# Side-chain changes in a minibinder for a TRAF4-like protein

The binder covers a surface of loops and strands, edged by a short stretch of helix, on the TNF receptor-associated factor 4-like protein of Malacalcyonacea. This surface mixes acidic and polar side chains with exposed proline, tyrosine and valine. The binder has 66 residues, forming an N-terminal loop and two helices.

Target sequence: MQFPRGPLPHQEPEADYTWKIANFTRKLAQAKSNNDCGDIESEPFFSSHGYKMKLEVYLNEGPRGHSGYMGVYICLMKSDRDGALPWPFTKRYTFVLVDQQDDLSQRQNITYSDVPEGEKEFKRPRQRENVGCGENQFVKHSTLRTRQYIRDHAVYMKIIIDP

Starting design: GRYYPTLPEIVAHYRASLRIADEKVARARREEGASPEQLAALRRELVDPAFARFLKMLWEYEQWVA

The two are predicted to dock like this:
Amino acid sequence: MQFPRGPLPHQEPEADYTWKIANFTRKLAQAKSNNDCGDIESEPFFSSHGYKMKLEVYLNEGPRGHSGYMGVYICLMKSDRDGALPWPFTKRYTFVLVDQQDDLSQRQNITYSDVPEGEKEFKRPRQRENVGCGENQFVKHSTLRTRQYIRDHAVYMKIIIDP
Amino acid sequence: GRYYPTLPEIVAHYRASLRIADEKVARARREEGASPEQLAALRRELVDPAFARFLKMLWEYEQWVA
């Protein structure tokens, strides 16, 4: 039998990477105006385990079905460290869109988690990078304009990879 | 999940982007009196990224079907 839990600490897990997406308002408006997915990507980084990866955002998802959404993906990249790592990649990954309001206890971040199940995107890379995997319906554009997800024209996206 | 558009959808998306570029160039000619050089530059700024995105969508499609 589970009892109601008391308040959880407002301590967020340390992210493997935090991506500041500058000029976000302009980039999103341009993507929508041009009927362009607005594909942008972060610099490469290494997870704490040693996997090389980058984040990718499609600001204006898809020619069909998910109009009005931003998608978020991780892309595994080829690295000299790969031979010492388990493959396929099976670790839970969590995207966090930061609600940037000053009062930490009031923040309502938007998150998406998934555990890979052998998808092609999570096999050991045979070329510079794999196609990204993630969520094409991560957040609606209308939701992005709420709270402080966009602040000073910037968005912060975090990625957390489980140990 | 990641959605993989079909080849016709990828082509249709690219053609739609080209139509929007043409409309914006026509508007600039009509309403702003832009020079031929300015119109050509505007079109490149719109079309080059659209073509790059088209090529990326084809690459993703090929990875998915392989």

All structures and binding outcomes described here are computed predictions, not measurements. Each mutant is built on, and compared with, the best design so far, called the current lead. Mutations always refer to the binder.

## Helix 1 and the N-terminal loop

K24R changes a helix 1 lysine that hydrogen-bonds to the target's Ser33 and Asn34. The mutant is predicted to bind worse. No reliable bound structure emerges, but since the charge is preserved, the site may prefer lysine's compact amino group to a broad guanidinium.

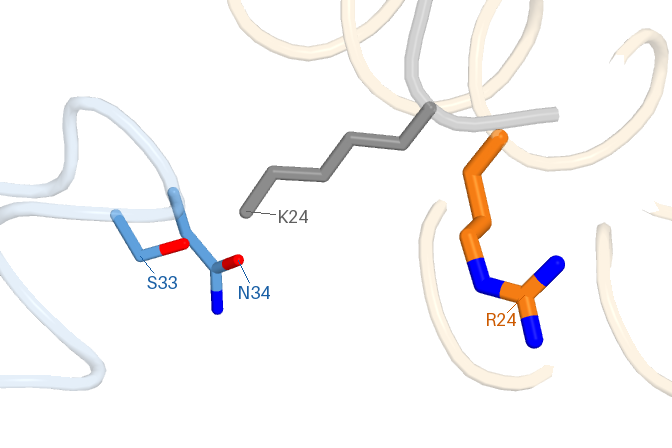
K24R beside target Ser33 and Asn34, with the old side chain gray, the new one orange and target residues blue. The close-ups each come from a single predicted structure, whose polar contacts are dashed; only those that persist from model to model count as bonds in the text.

E9S replaces a helix 1 glutamate that lies against target Arg64 and forms a salt bridge with it. This mutant comes out far behind in the prediction. Its placement is uncertain, though a short, neutral serine would be expected to forfeit the charge pairing.

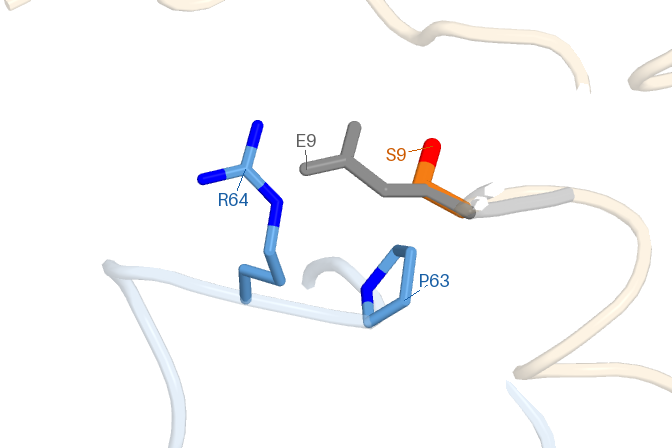
E9S near target Pro63 and Arg64, with the designs superposed.

Y3W/A16R/I20V/M57F alters the loop and both helices. Beforehand, Tyr3 rests on target Arg64 and Asn136, Ala16 grazes Asn35, Ile20 meets Asn34 and Asn35, and Met57 contacts Pro63. The combination is predicted to bind better and becomes the current lead. Arg16 lies along target Asn35 and forms a salt bridge to Glu61, while Phe57 spreads across Cys37, Tyr58, Pro63 and Arg64. Val20 keeps its predecessor's partners, and Trp3 touches the target only lightly. The added charge pair and broader aromatic packing are plausible causes, but neither is isolated here.

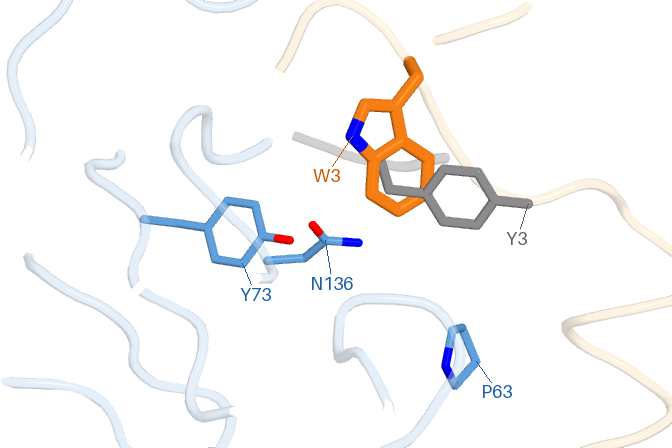
Y3W near target Pro63, Tyr73 and Asn136, with the designs superposed.

In R2F/Y4R/H13N/F57D, the outgoing Arg2 contacts target Glu119, Tyr4 contacts Arg64 and Val131, His13 rests on Gly62 and Pro63, and Phe57 covers the patch just described. Predicted binding is far worse, and the complex is poorly defined. Exchanging packed rings for polar or charged groups probably undermines the interface, although no single mutation can be blamed.

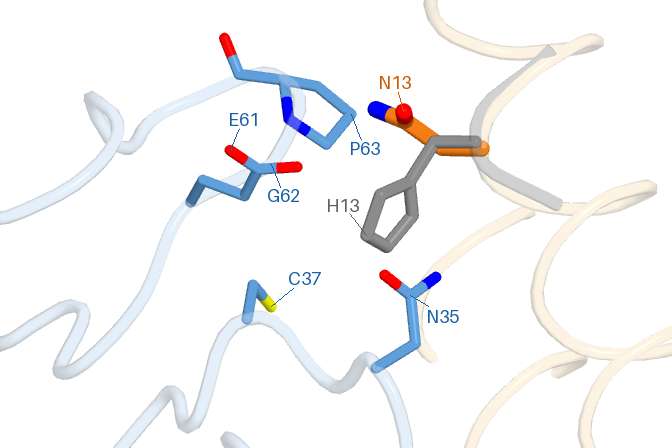
H13N near target Asn35, Cys37, Glu61, Gly62 and Pro63, with the designs superposed.

P8E changes a helix 1 proline that has no persistent contact with the target. The mutant comes out ahead in the prediction and is carried forward. Glu8 has no steady partner either, so contacts do not explain the gain; an effect on the helix itself is possible.

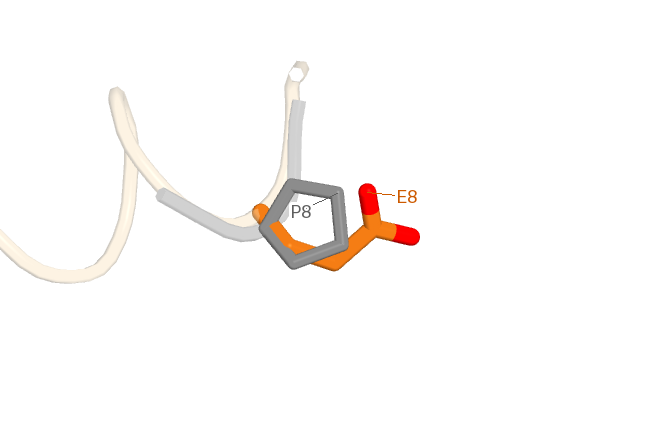
P8E, with no target residue close enough to be drawn.

## Around target Asn35, Asp39 and Glu61

R16K swaps the arginine that packs against and hydrogen-bonds to target Asn35 while pairing with Glu61. The mutant is predicted to bind far worse. Lys16 still lies against Asn35 but makes neither the hydrogen bond nor the salt bridge, and binder Arg2 loses its salt bridges to target Asp114 and Glu119. Arginine's reach and multiple donors seem necessary to engage Asn35 and Glu61 together.

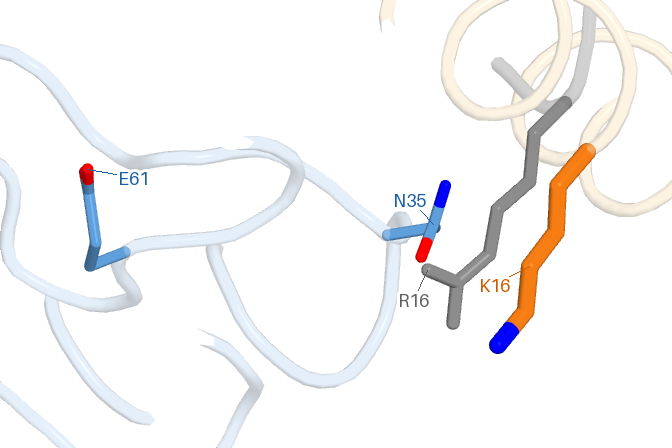
R16K beside target Asn35 and Glu61.

R53K makes the same exchange on helix 2, where the arginine packs and forms salt bridges with target Asp36 and Asp39. The prediction puts this mutant ahead, making it the current lead. Lys53 retains both salt bridges. Nearby, binder His13 gains a hydrogen bond to the backbone of target Cys37, and Arg16 to the backbones of Asn35 and Glu61, although some packing is lost. The smaller side chain may let helix 1 settle more favorably.

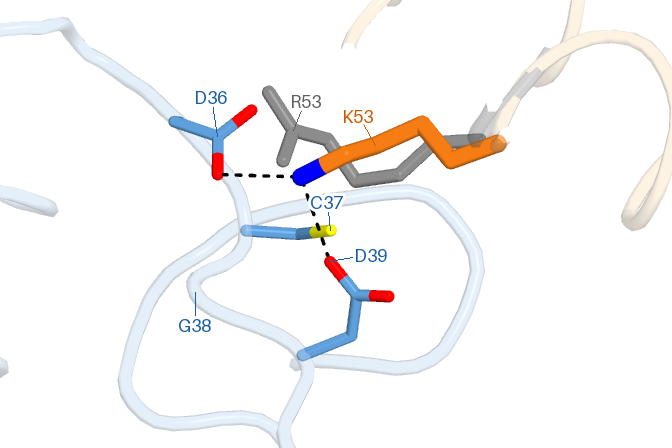
R53K beside target Asp36, Cys37, Gly38 and Asp39.

R16K/K53E alters both the arginine that spans target Asn35 and Glu61 and the lysine paired with Asp36 and Asp39. It falls far behind in the prediction, with no dependable binding mode. Glu53 would be expected to repel the aspartates, but R16K was already very costly alone, so the charge reversal's share is unknown.

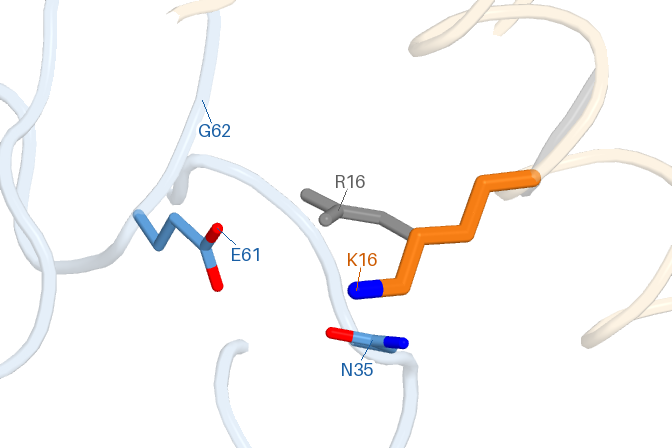
R16K near target Asn35, Glu61 and Gly62, with the designs superposed.

## Helix 2, the termini and neighboring helix 1 sites

W59K replaces a helix 2 tryptophan lying on target Gln127 and Glu129. Predicted binding is about the same, and the current lead stays. Lys59 makes no lasting contact, while binder Lys56 picks up interactions with target Asp39 and Tyr58. The tryptophan's packing appears dispensable.

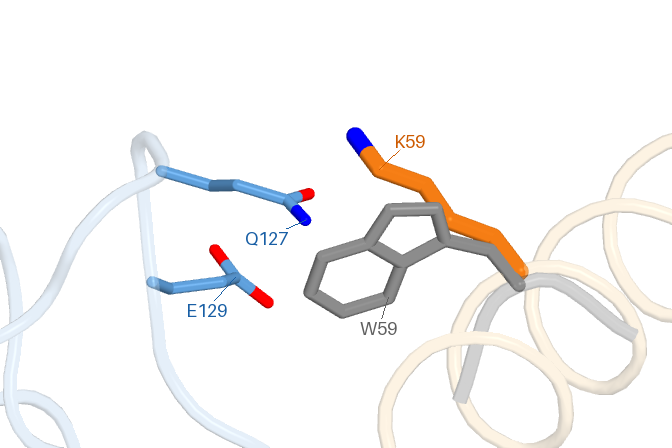
W59K near target Gln127 and Glu129.

A66D changes the C-terminal alanine, whose backbone hydrogen-bonds to target Lys120. The prediction is essentially unchanged, and the mutation is not kept. Asp66 only brushes Lys120, suggesting that this end of the chain contributes little.

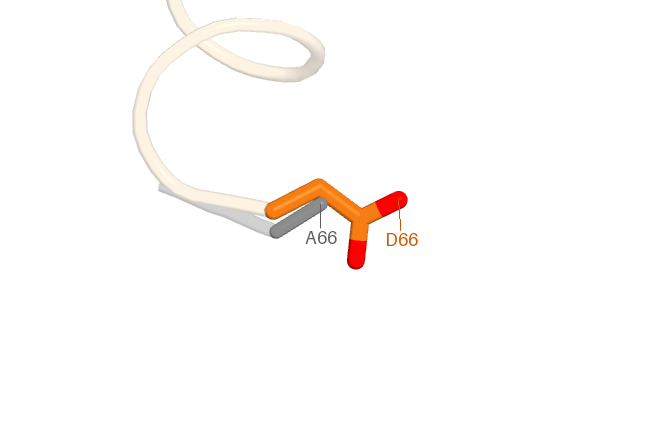
A66D, with no target residue near enough to be shown.

R2K/I10T/S17T/Q63M affects Arg2, which rests on target Glu119; Ile10 and Ser17, which skim Pro63 and Asp36 respectively; and Gln63, which hydrogen-bonds to Gln127. The mutant is predicted to bind far worse. It cannot be placed with confidence, leaving the cause open. Methionine cannot replace glutamine's hydrogen bonding, and the β-branched threonines may weaken helix 1.

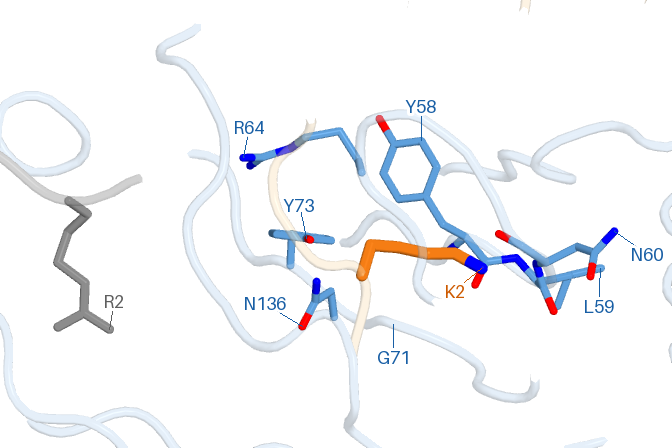
R2K near target Tyr58, Arg64, Tyr73 and Asn136, with the designs superposed.

In W3Y/H13D/R29E/K53R, the outgoing Trp3 lightly touches target Pro63, Arg64 and Asn136, and His13 packs on Cys37 and Pro63 while hydrogen-bonding to the Cys37 backbone. Arg29 has no regular partner, and Lys53 pairs with Asp36 and Asp39. The result lies far behind the current lead in the prediction. Asp13 keeps only Pro63, Arg53 pairs with Asp36 but not Asp39, Tyr3 remains loosely engaged, and Glu29 makes no steady contact. Binder Arg16 also loses part of its hold. An aspartate near this acidic region is a likely liability, though the mutations cannot be separated.

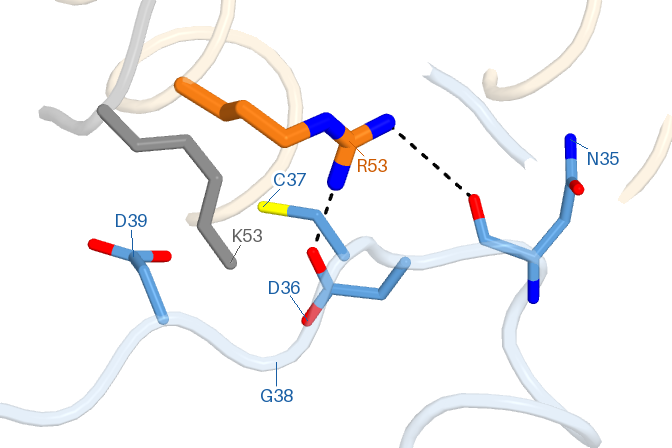
K53R beside target Asn35, Asp36, Cys37, Gly38 and Asp39.

E60R reverses the charge of a helix 2 glutamate that packs on target Val131 and sits near the like-charged Glu56 and Glu129. The mutant is predicted to bind far worse. No trustworthy complex results, and the contacts do not explain the loss, since arginine might have relieved the repulsion. Its bulk, or its proximity to binder Lys56, may interfere.

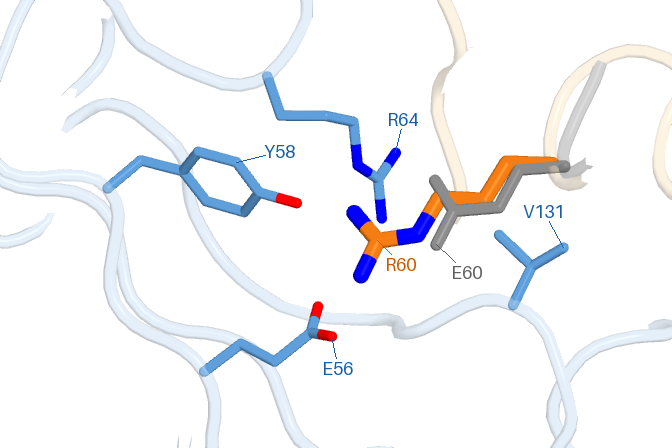
E60R near target Glu56, Tyr58, Arg64 and Val131, with the designs superposed.

## Around target Pro63, Lys120 and Ser33

H13F/W59F replaces the histidine on target Cys37 and Pro63 and the tryptophan on Gln127 and Glu129. This mutant comes out ahead in the prediction and becomes the current lead. Phe13 gives up the hydrogen bond but packs across target Asp36, Cys37, Gly62 and Pro63, while Phe59 has no stable contact. Binder Trp3 now packs on target Arg64 and forms a backbone hydrogen bond with it. Broader nonpolar coverage by Phe13 is a reasonable explanation, although it is not tested alone.

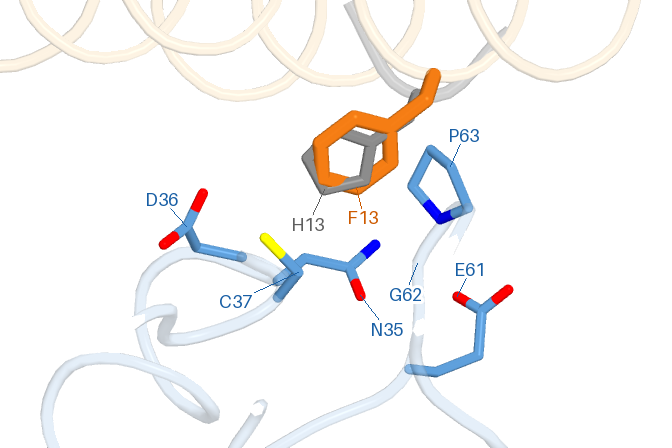
H13F among target Asn35, Asp36, Cys37, Glu61, Gly62 and Pro63.

W3H/W64R changes Trp3, which lies on target Arg64 and Asn136, and Trp64, which lies on Lys120 and Glu121. Each also makes a backbone hydrogen bond. The pair is predicted to bind worse. His3 only grazes the target, and Arg64 of the binder keeps the backbone bond to Lys120 but loses the packing. Binder Tyr4 also moves from target Arg64 and Val131 to Glu121. Losing large aromatic surfaces probably loosens these contacts.

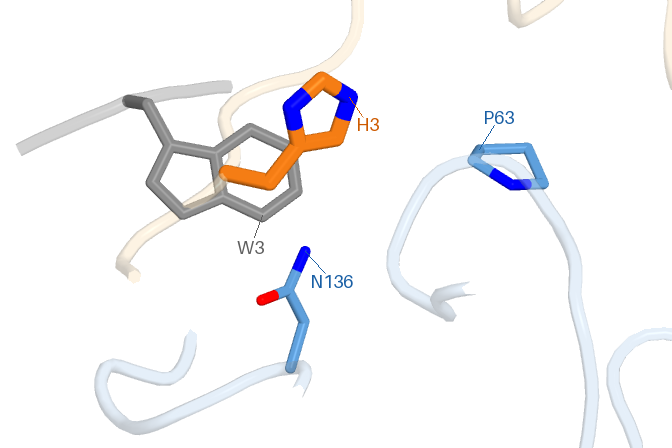
W3H near target Pro63 and Asn136, with the designs superposed.

K24E reverses the charge of the lysine that hydrogen-bonds to target Ser33 and rests on Asn34. The prediction places the mutant behind. Glu24 has no consistent contact, and binder Val20 loses target Asn34. Together with K24R, this suggests that the site needs a hydrogen-bond donor with lysine's shape.

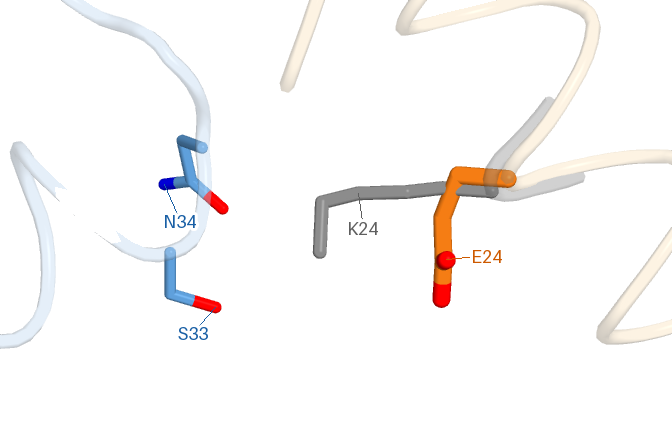
K24E beside target Ser33 and Asn34.

## What the target favors

The best design overall is the H13F/W59F mutant, which carries Y3W/P8E/H13F/A16R/I20V/R53K/M57F/W59F relative to the start. It is predicted to bind far better than the starting design, with a confidently modelled interface.

Final design: GRWYPTLEEIVAFYRRSLRVADEKVARARREEGASPEQLAALRRELVDPAFAKFLKFLFEYEQWVA

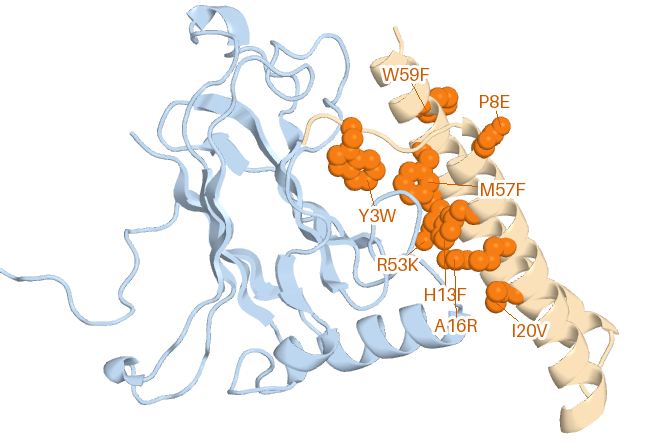
The final complex, with the target pale blue, the binder pale orange and side chains that differ from the start as orange spheres.

The predictions favor aromatic packing around target Pro63 and Arg64, supplied by binder Trp3, Tyr4, Phe13 and Phe57, with Trp64 covering target Lys120 and Glu121. Support for these rings comes from combined mutations, so their individual importance is uncertain.

Single mutants give firmer evidence for the charged positions. The predictions favor binder Arg16 spanning target Asn35 and Glu61, Lys53 pairing with Asp36 and Asp39, and Lys24 hydrogen-bonding to Ser33. They also favor glutamate over the alternative tried at each of binder positions 8, 9 and 60, whereas positions 59 and 66 appear tolerant.

The predictions argue against treating lysine and arginine as interchangeable, replacing packed rings with small polar or charged residues, and reversing the charge of binder Glu60 merely because its target neighbors are acidic.